Binder replacements against a DUF4268 domain-containing protein

Target, a DUF4268 domain-containing protein from Gammaproteobacteria: MRVEIYIDCGDKLKNEQLFDRVFSEKNKIQTQIAQDLRWERLDNRRACRVAVYRDGDIDAETEILNEIRQWTIQWLLKFKEVFPPFIQRALL

Starting minibinder: NPPPPSPASKAAERALKRAVRAKIRALLSDNGEGVYITADLDDLPVEIAEKLVEDLKEELKKMAQ

All structures and changes in binding were computed predictions, and none was checked by measurement.

Trial 1 made the replacements T38N, D43H, L44W and L56W in the starting binder, the first parent. Strand residue T38 had paired with target E4, loop residues D43 and L44 had met target M1, G56, I58 and I68, and helical L56 had touched target L77. Predicted affinity fell sharply. H43 lost the aspartate's hydrogen bonds and W44 left target M1, suggesting that the bulky rings displaced the loop.

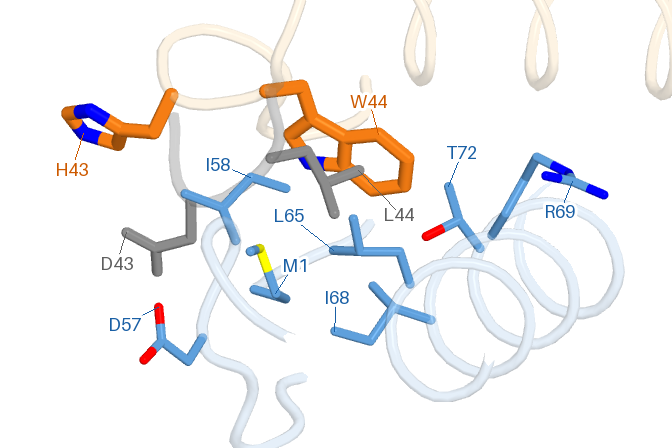
L44W and D43H near target M1, I58 and I68, with old side chains gray, new ones orange and target residues blue. Throughout, dashed lines are the polar contacts of just the one model drawn; some don't hold up in repeat predictions, and the text doesn't count them.

Trial 2 tried D30K, K51Q and E59A. Loop residue D30 had grazed target K80, while in the second helix K51 lay against target R69 and E59 against target L77. The variant ranked about level with the parent, which stayed. Q51 kept its contact without the opposing positive charges, but this relief brought no evident net gain.

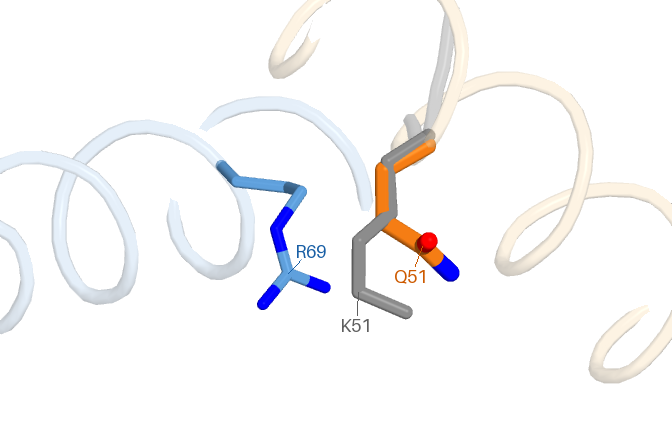
K51Q beside target R69.

Trial 3 combined I24V, N31Q, G32A and L52Q. I24, in the first helix, had touched target L76, the two loop residues had skirted target Q88 and L91, and L52 had rested against target R69, T72 and I73. Predicted affinity was lower. Q31 and Q52 gained hydrogen bonds to target Q88 and T72, respectively, but burying a polar amide in place of leucine may have cost more than these returned.

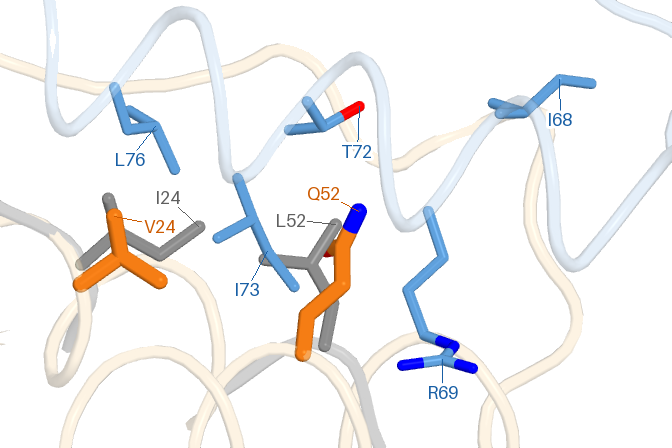
L52Q and I24V near target R69, T72, I73 and L76.

Trial 4 introduced R21S, D43E and M63I. R21 had brushed target E4, D43 had hydrogen-bonded to target M1 and I58, and M63 had touched target L77. Predicted affinity was essentially unchanged, and the parent stayed. E43 added bonds to the backbone of target G56 and D57, and I63 preserved the methionine's contact. Both probably served much as their chemically similar predecessors had.

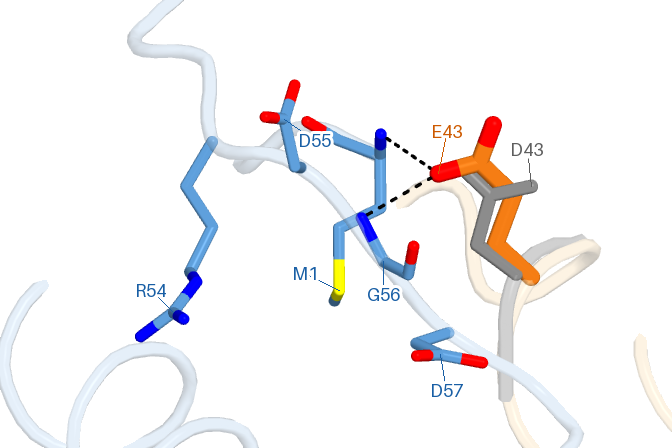
D43E near target M1, G56 and D57.

Trial 5 made L28F, G34Y, Y36H and A39M. Loop residue L28 had touched target L76, while G34, Y36 and A39 ran alongside target D8, Y6 and V3. The design ranked worse. Backbone pairing survived, and F28, Y34 and M39 all reached additional target residues. The contacts did not readily explain the decline, although larger side chains may have strained the fit.

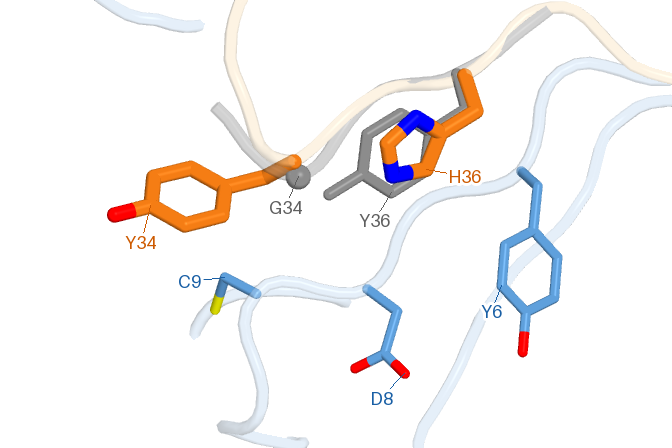
G34Y and Y36H near target Y6, D8 and C9.

Trial 6 brought together N31D, D40S, L44V and K51Q. N31 had grazed target Q88, D40 had formed a salt bridge with target R2, L44 had touched target M1 and I68, and K51 had lain near target R69. Predicted affinity rose, and this design became the parent. S40 kept the backbone bond to target R2 without the salt bridge, and V44 still met target I68. Removing repulsion at position 51 may have helped, but K51Q had also been in the neutral trial 2, so no single replacement could be credited.

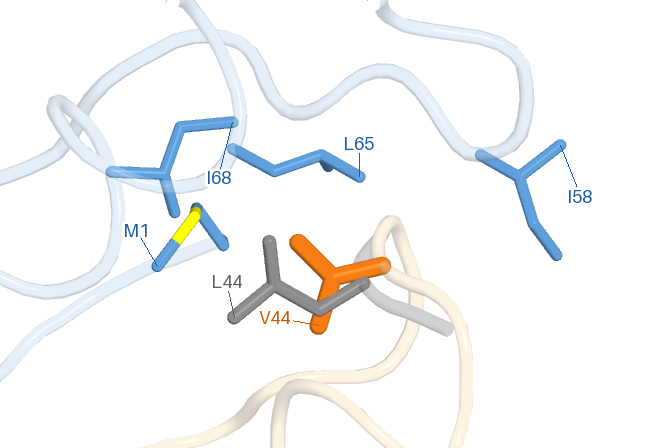
L44V among target M1, I58, L65 and I68.

Trial 7 applied L28W, G34K and Q51D to the new parent. L28 had contacted target L76 and K80, G34 had paired with target D8, and Q51 had leaned on target R69. By the model, the variant was much less likely to bind. D51 formed a salt bridge with target R69, while W28 reached target L77 and K34 target C9. Bulk at 28 or the loss of glycine's backbone freedom at 34 may have outweighed the charge pairing.

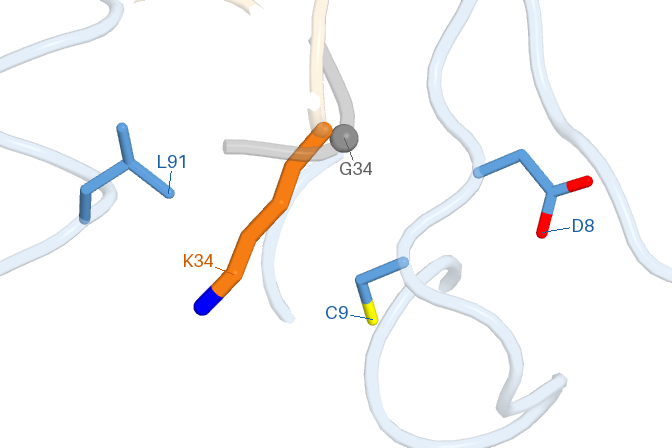
G34K near target D8, C9 and L91.

Trial 8 tested A22I, S29G and L60V. Neither A22 nor S29 had a lasting target contact, and L60 only skimmed target L77. The ranking hardly moved, and the parent was retained. G29 lightly met target K80, while binder positions 60 and 63 lost touch with target L77, suggesting that the end of the second helix contributed little.

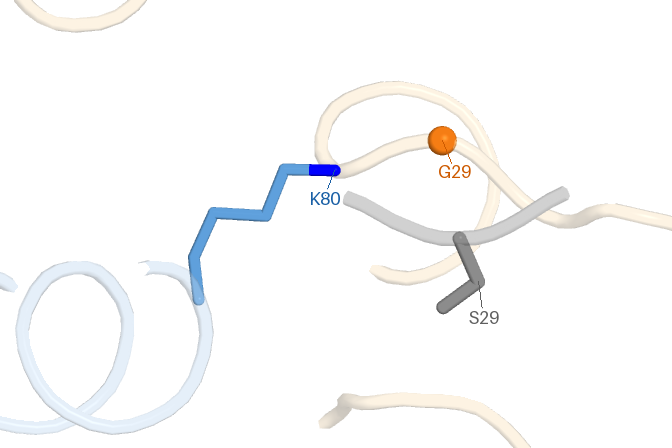
S29G beside target K80.

Trial 9 comprised V35M, T38H, V44W and D55F. V35 had nestled against target I7, L18 and I87, T38 against target E4, and V44 against target I68, while D55 had a salt bridge to target R69. Predicted affinity fell. M35 extended to target L91 and H38 added a hydrogen bond to target E4, but the salt bridge disappeared and W44 left target I68. Either loss could have mattered.

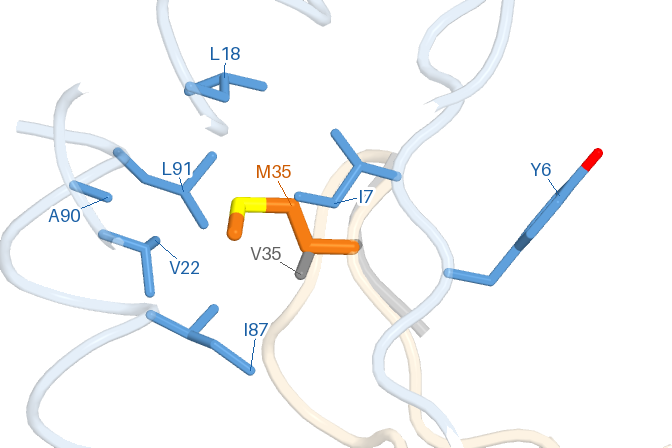
V35M near target I7, L18, I87 and L91.

Trial 10 made I24M, A39P, L41Y and Q51E. I24 had touched target L76, A39 target V3 and Q51 target R69, while L41 had grazed target M1 and T72. This variant ranked far worse. E51 gained a salt bridge, but M24 loosened its contact and P39 shifted from target V3 to L76. Proline restricts the backbone and lacks an amide hydrogen, so it may have distorted the pairing strand.

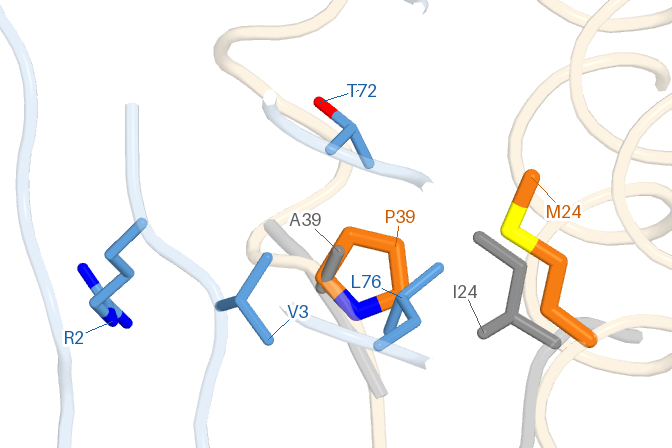
A39P and I24M near target V3, T72 and L76.

Trial 11 introduced D30L, G32A and V44L, all in loops. D30 and G32 had no persistent partners on the target, and V44 had touched target I68. Predicted affinity was higher, and all three were carried into the next parent. L30 settled against target P84, its backbone bonding to target Q88, and the backbone of binder S29 bonded to target K80. The restored L44 regained target M1. Hydrophobic anchoring of these loops was a plausible reason, though the replacements were not separated.

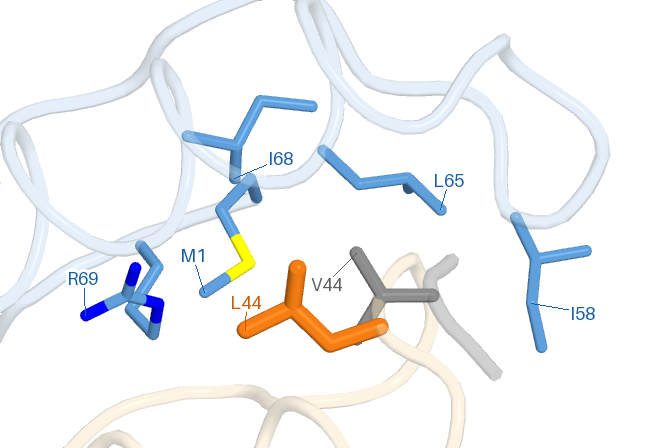
V44L near target M1, I58, L65 and I68.

Trial 12 tried D31Y, Y36W and L52R. D31 had brushed target Q88, Y36 had paired with target Y6, and L52 had sat against target R69, T72 and I73. The model made binding far less likely. W36 kept the strand pairing, but R52 lost target T72 and I73 and put a positive charge beside target R69. Repulsion and lost hydrophobic packing were the likely causes.

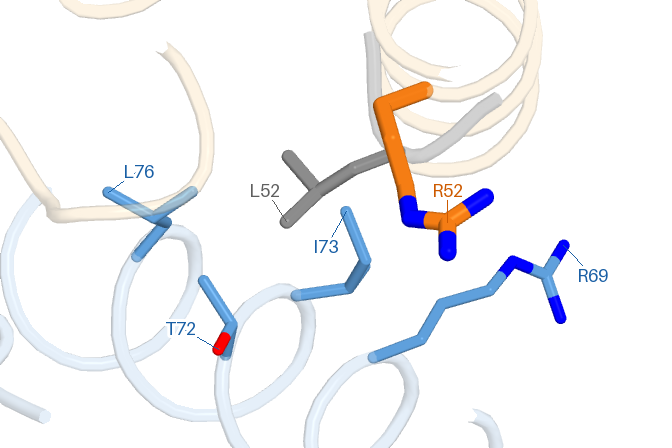
L52R near target R69, T72 and I73.

Trial 13 combined L28G, V35L, L41H and L52Q. L28 had met target L76 and K80, V35 target I87, and L52 target R69, T72 and I73, while L41 had just reached target M1. The design ranked far worse. It could not be placed reliably on the target, so its contacts were unknown. Removing three leucines together may have stripped away too much hydrophobic surface.

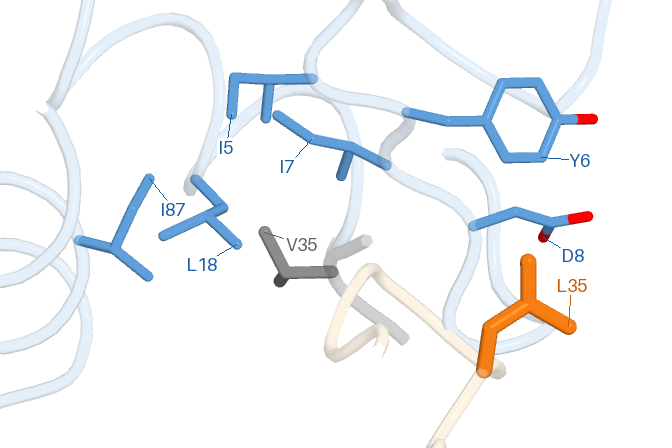
V35L, overlaid on the parent's pose, near target I7, L18 and I87.

Trial 14 tested L16R, T38I and D55E. L16 had no regular target contact, T38 had paired with target E4, and D55 had a salt bridge to target R69. Predicted affinity held about steady, leaving the parent in place. I38 kept the backbone bond and also touched target Y6, while E55 preserved the salt bridge. Neither the threonine hydroxyl nor the exact length of the acid appeared essential.

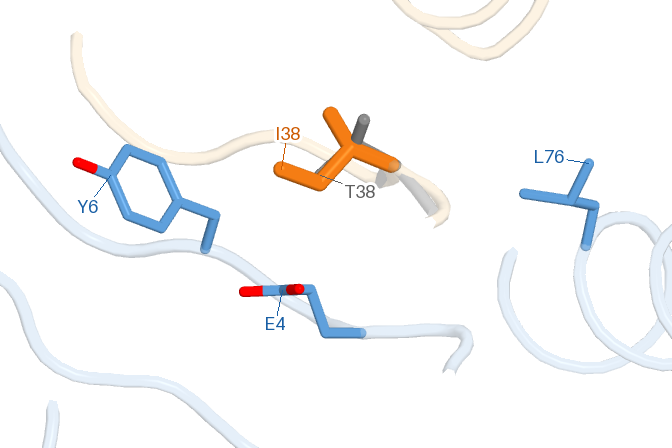
T38I near target E4 and Y6.

Trial 15 made I37W, A39Y, S40Q and Q51E. I37 had lain against target F79 and K80, A39 against target V3 and Q51 against target R69, while S40 had paired with target R2. Predicted affinity was much lower. The rings reached more target residues and E51 formed a salt bridge, but binder positions 29, 30 and 40 lost their backbone hydrogen bonds. Oversized side chains may have wedged the strand and its neighboring loops out of position.

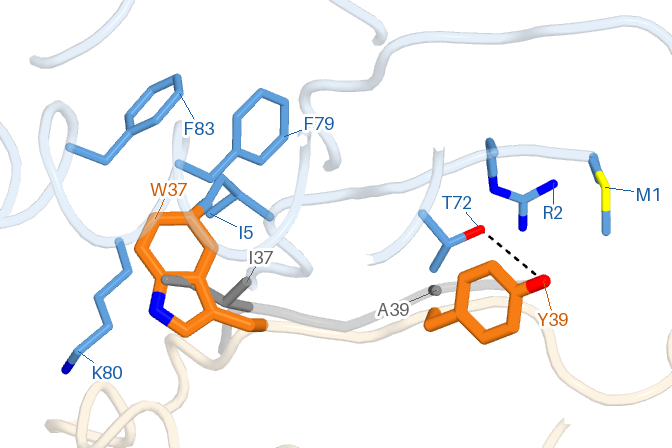
I37W and A39Y near target I5, T72, F79, K80 and F83.

Trial 16 involved L28M, D43Q, D55Y and L56A. L28 had touched target L76 and K80, D43 target M1 and G56, D55 target R69 and I73, and L56 target L77. Binding became less likely, by the model. M28 kept its partners and Q43 rearranged the loop's hydrogen bonds. Y55 gave up the salt bridge and A56 no longer reached the target, which probably loosened the second helix's hold.

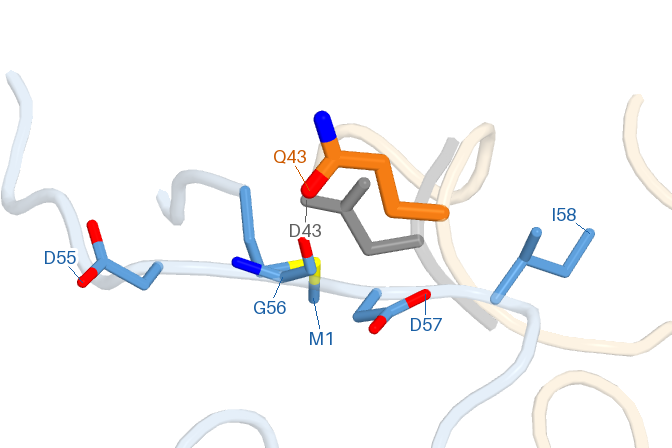
D43Q near target M1, G56 and I58.

Trial 17 introduced Y36W, S40A and P45T. Y36 and S40 had paired with target Y6 and R2, and P45 had rested on target I58 and L65. The variant ranked about the same and was not adopted. Both backbone bonds persisted, W36 touched target Y6 and D8, and T45 made lighter contact than proline. This tolerance of tryptophan pointed to L52R or D31Y as the problem in trial 12.

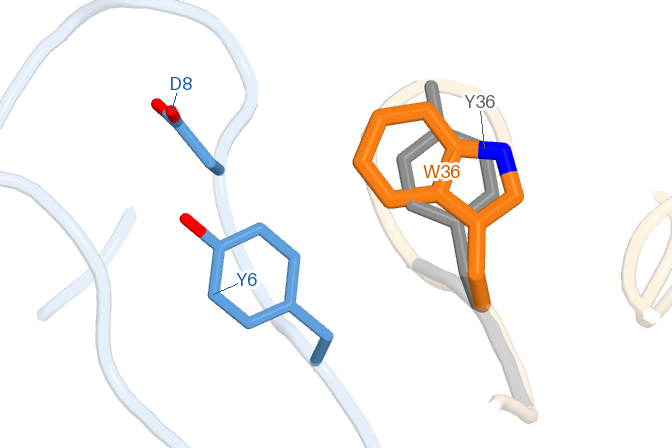
Y36W beside target Y6 and D8.

Trial 18 combined I24F, L30A and D42T. I24 had touched target L76, L30 had engaged target P84 and Q88, and D42 had grazed target I58. Predicted affinity fell steeply. F24 still met target L76, but A30 only skimmed the leucine's former partners. This fitted an anchoring role for L30, although crowding by F24 or an effect of T42 remained possible.

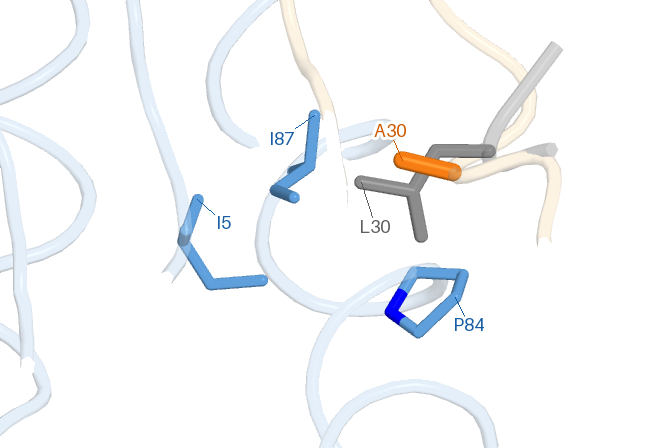
L30A near target P84 and I87.

Trial 19 made L28Y, L41I, L44A and P45Y. L28 had contacted target L76 and K80, L41 had brushed target M1, L44 had met target M1 and I68, and P45 target I58 and L65. The design ranked far worse. A44 shifted to target I58, Y45 took over the leucine's partners, and binder D43 lost target M1 and G56. The tyrosine apparently could not substitute for the original loop arrangement, though Y28 may also have contributed.

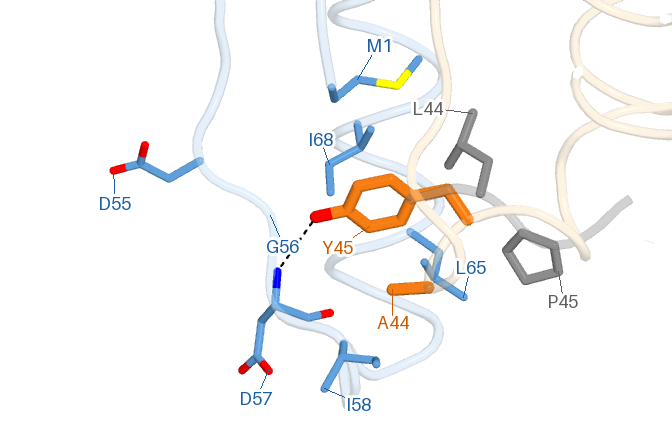
P45Y and L44A near target M1, G56, I58, L65 and I68.

The best design came from trial 11 and ranked better than the start, carrying D30L, N31D, G32A, D40S and K51Q in a confidently predicted interface.

Its sequence: NPPPPSPASKAAERALKRAVRAKIRALLSLDAEGVYITASLDDLPVEIAEQLVEDLKEELKKMAQ

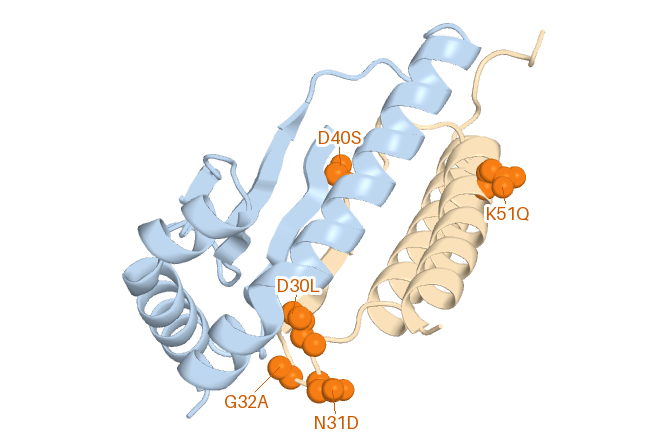
The final complex, with the target pale blue, the binder pale orange and side chains differing from the start as orange spheres.

The predictions favored a binder that paired its backbone at positions 34, 36, 38 and 40 with target D8, Y6, E4 and R2. Side chains at 36, 38 and 40 could vary, whereas every design that enlarged G34, V35, I37 or A39 ranked worse. Around this strand they favored medium-sized aliphatic residues: I24 and L28 on target L76, L30 on target P84, leucine or valine at 44 on target I68, L52 on target T72 and I73, and L56 on target L77. Aspartate or glutamate at 43 suited the backbone of target M1. Beside target R69, the preferred combination was neutral glutamine at 51 and an acid at 55.

Since replacements always came in groups, these preferences remained inferences. The predictions argued against polar residues at 52, aromatic or very small residues at the aliphatic anchors, and extra contacts gained at the expense of backbone pairing. Even an added salt bridge from position 51 to target R69 appeared only in designs with much lower predicted affinity.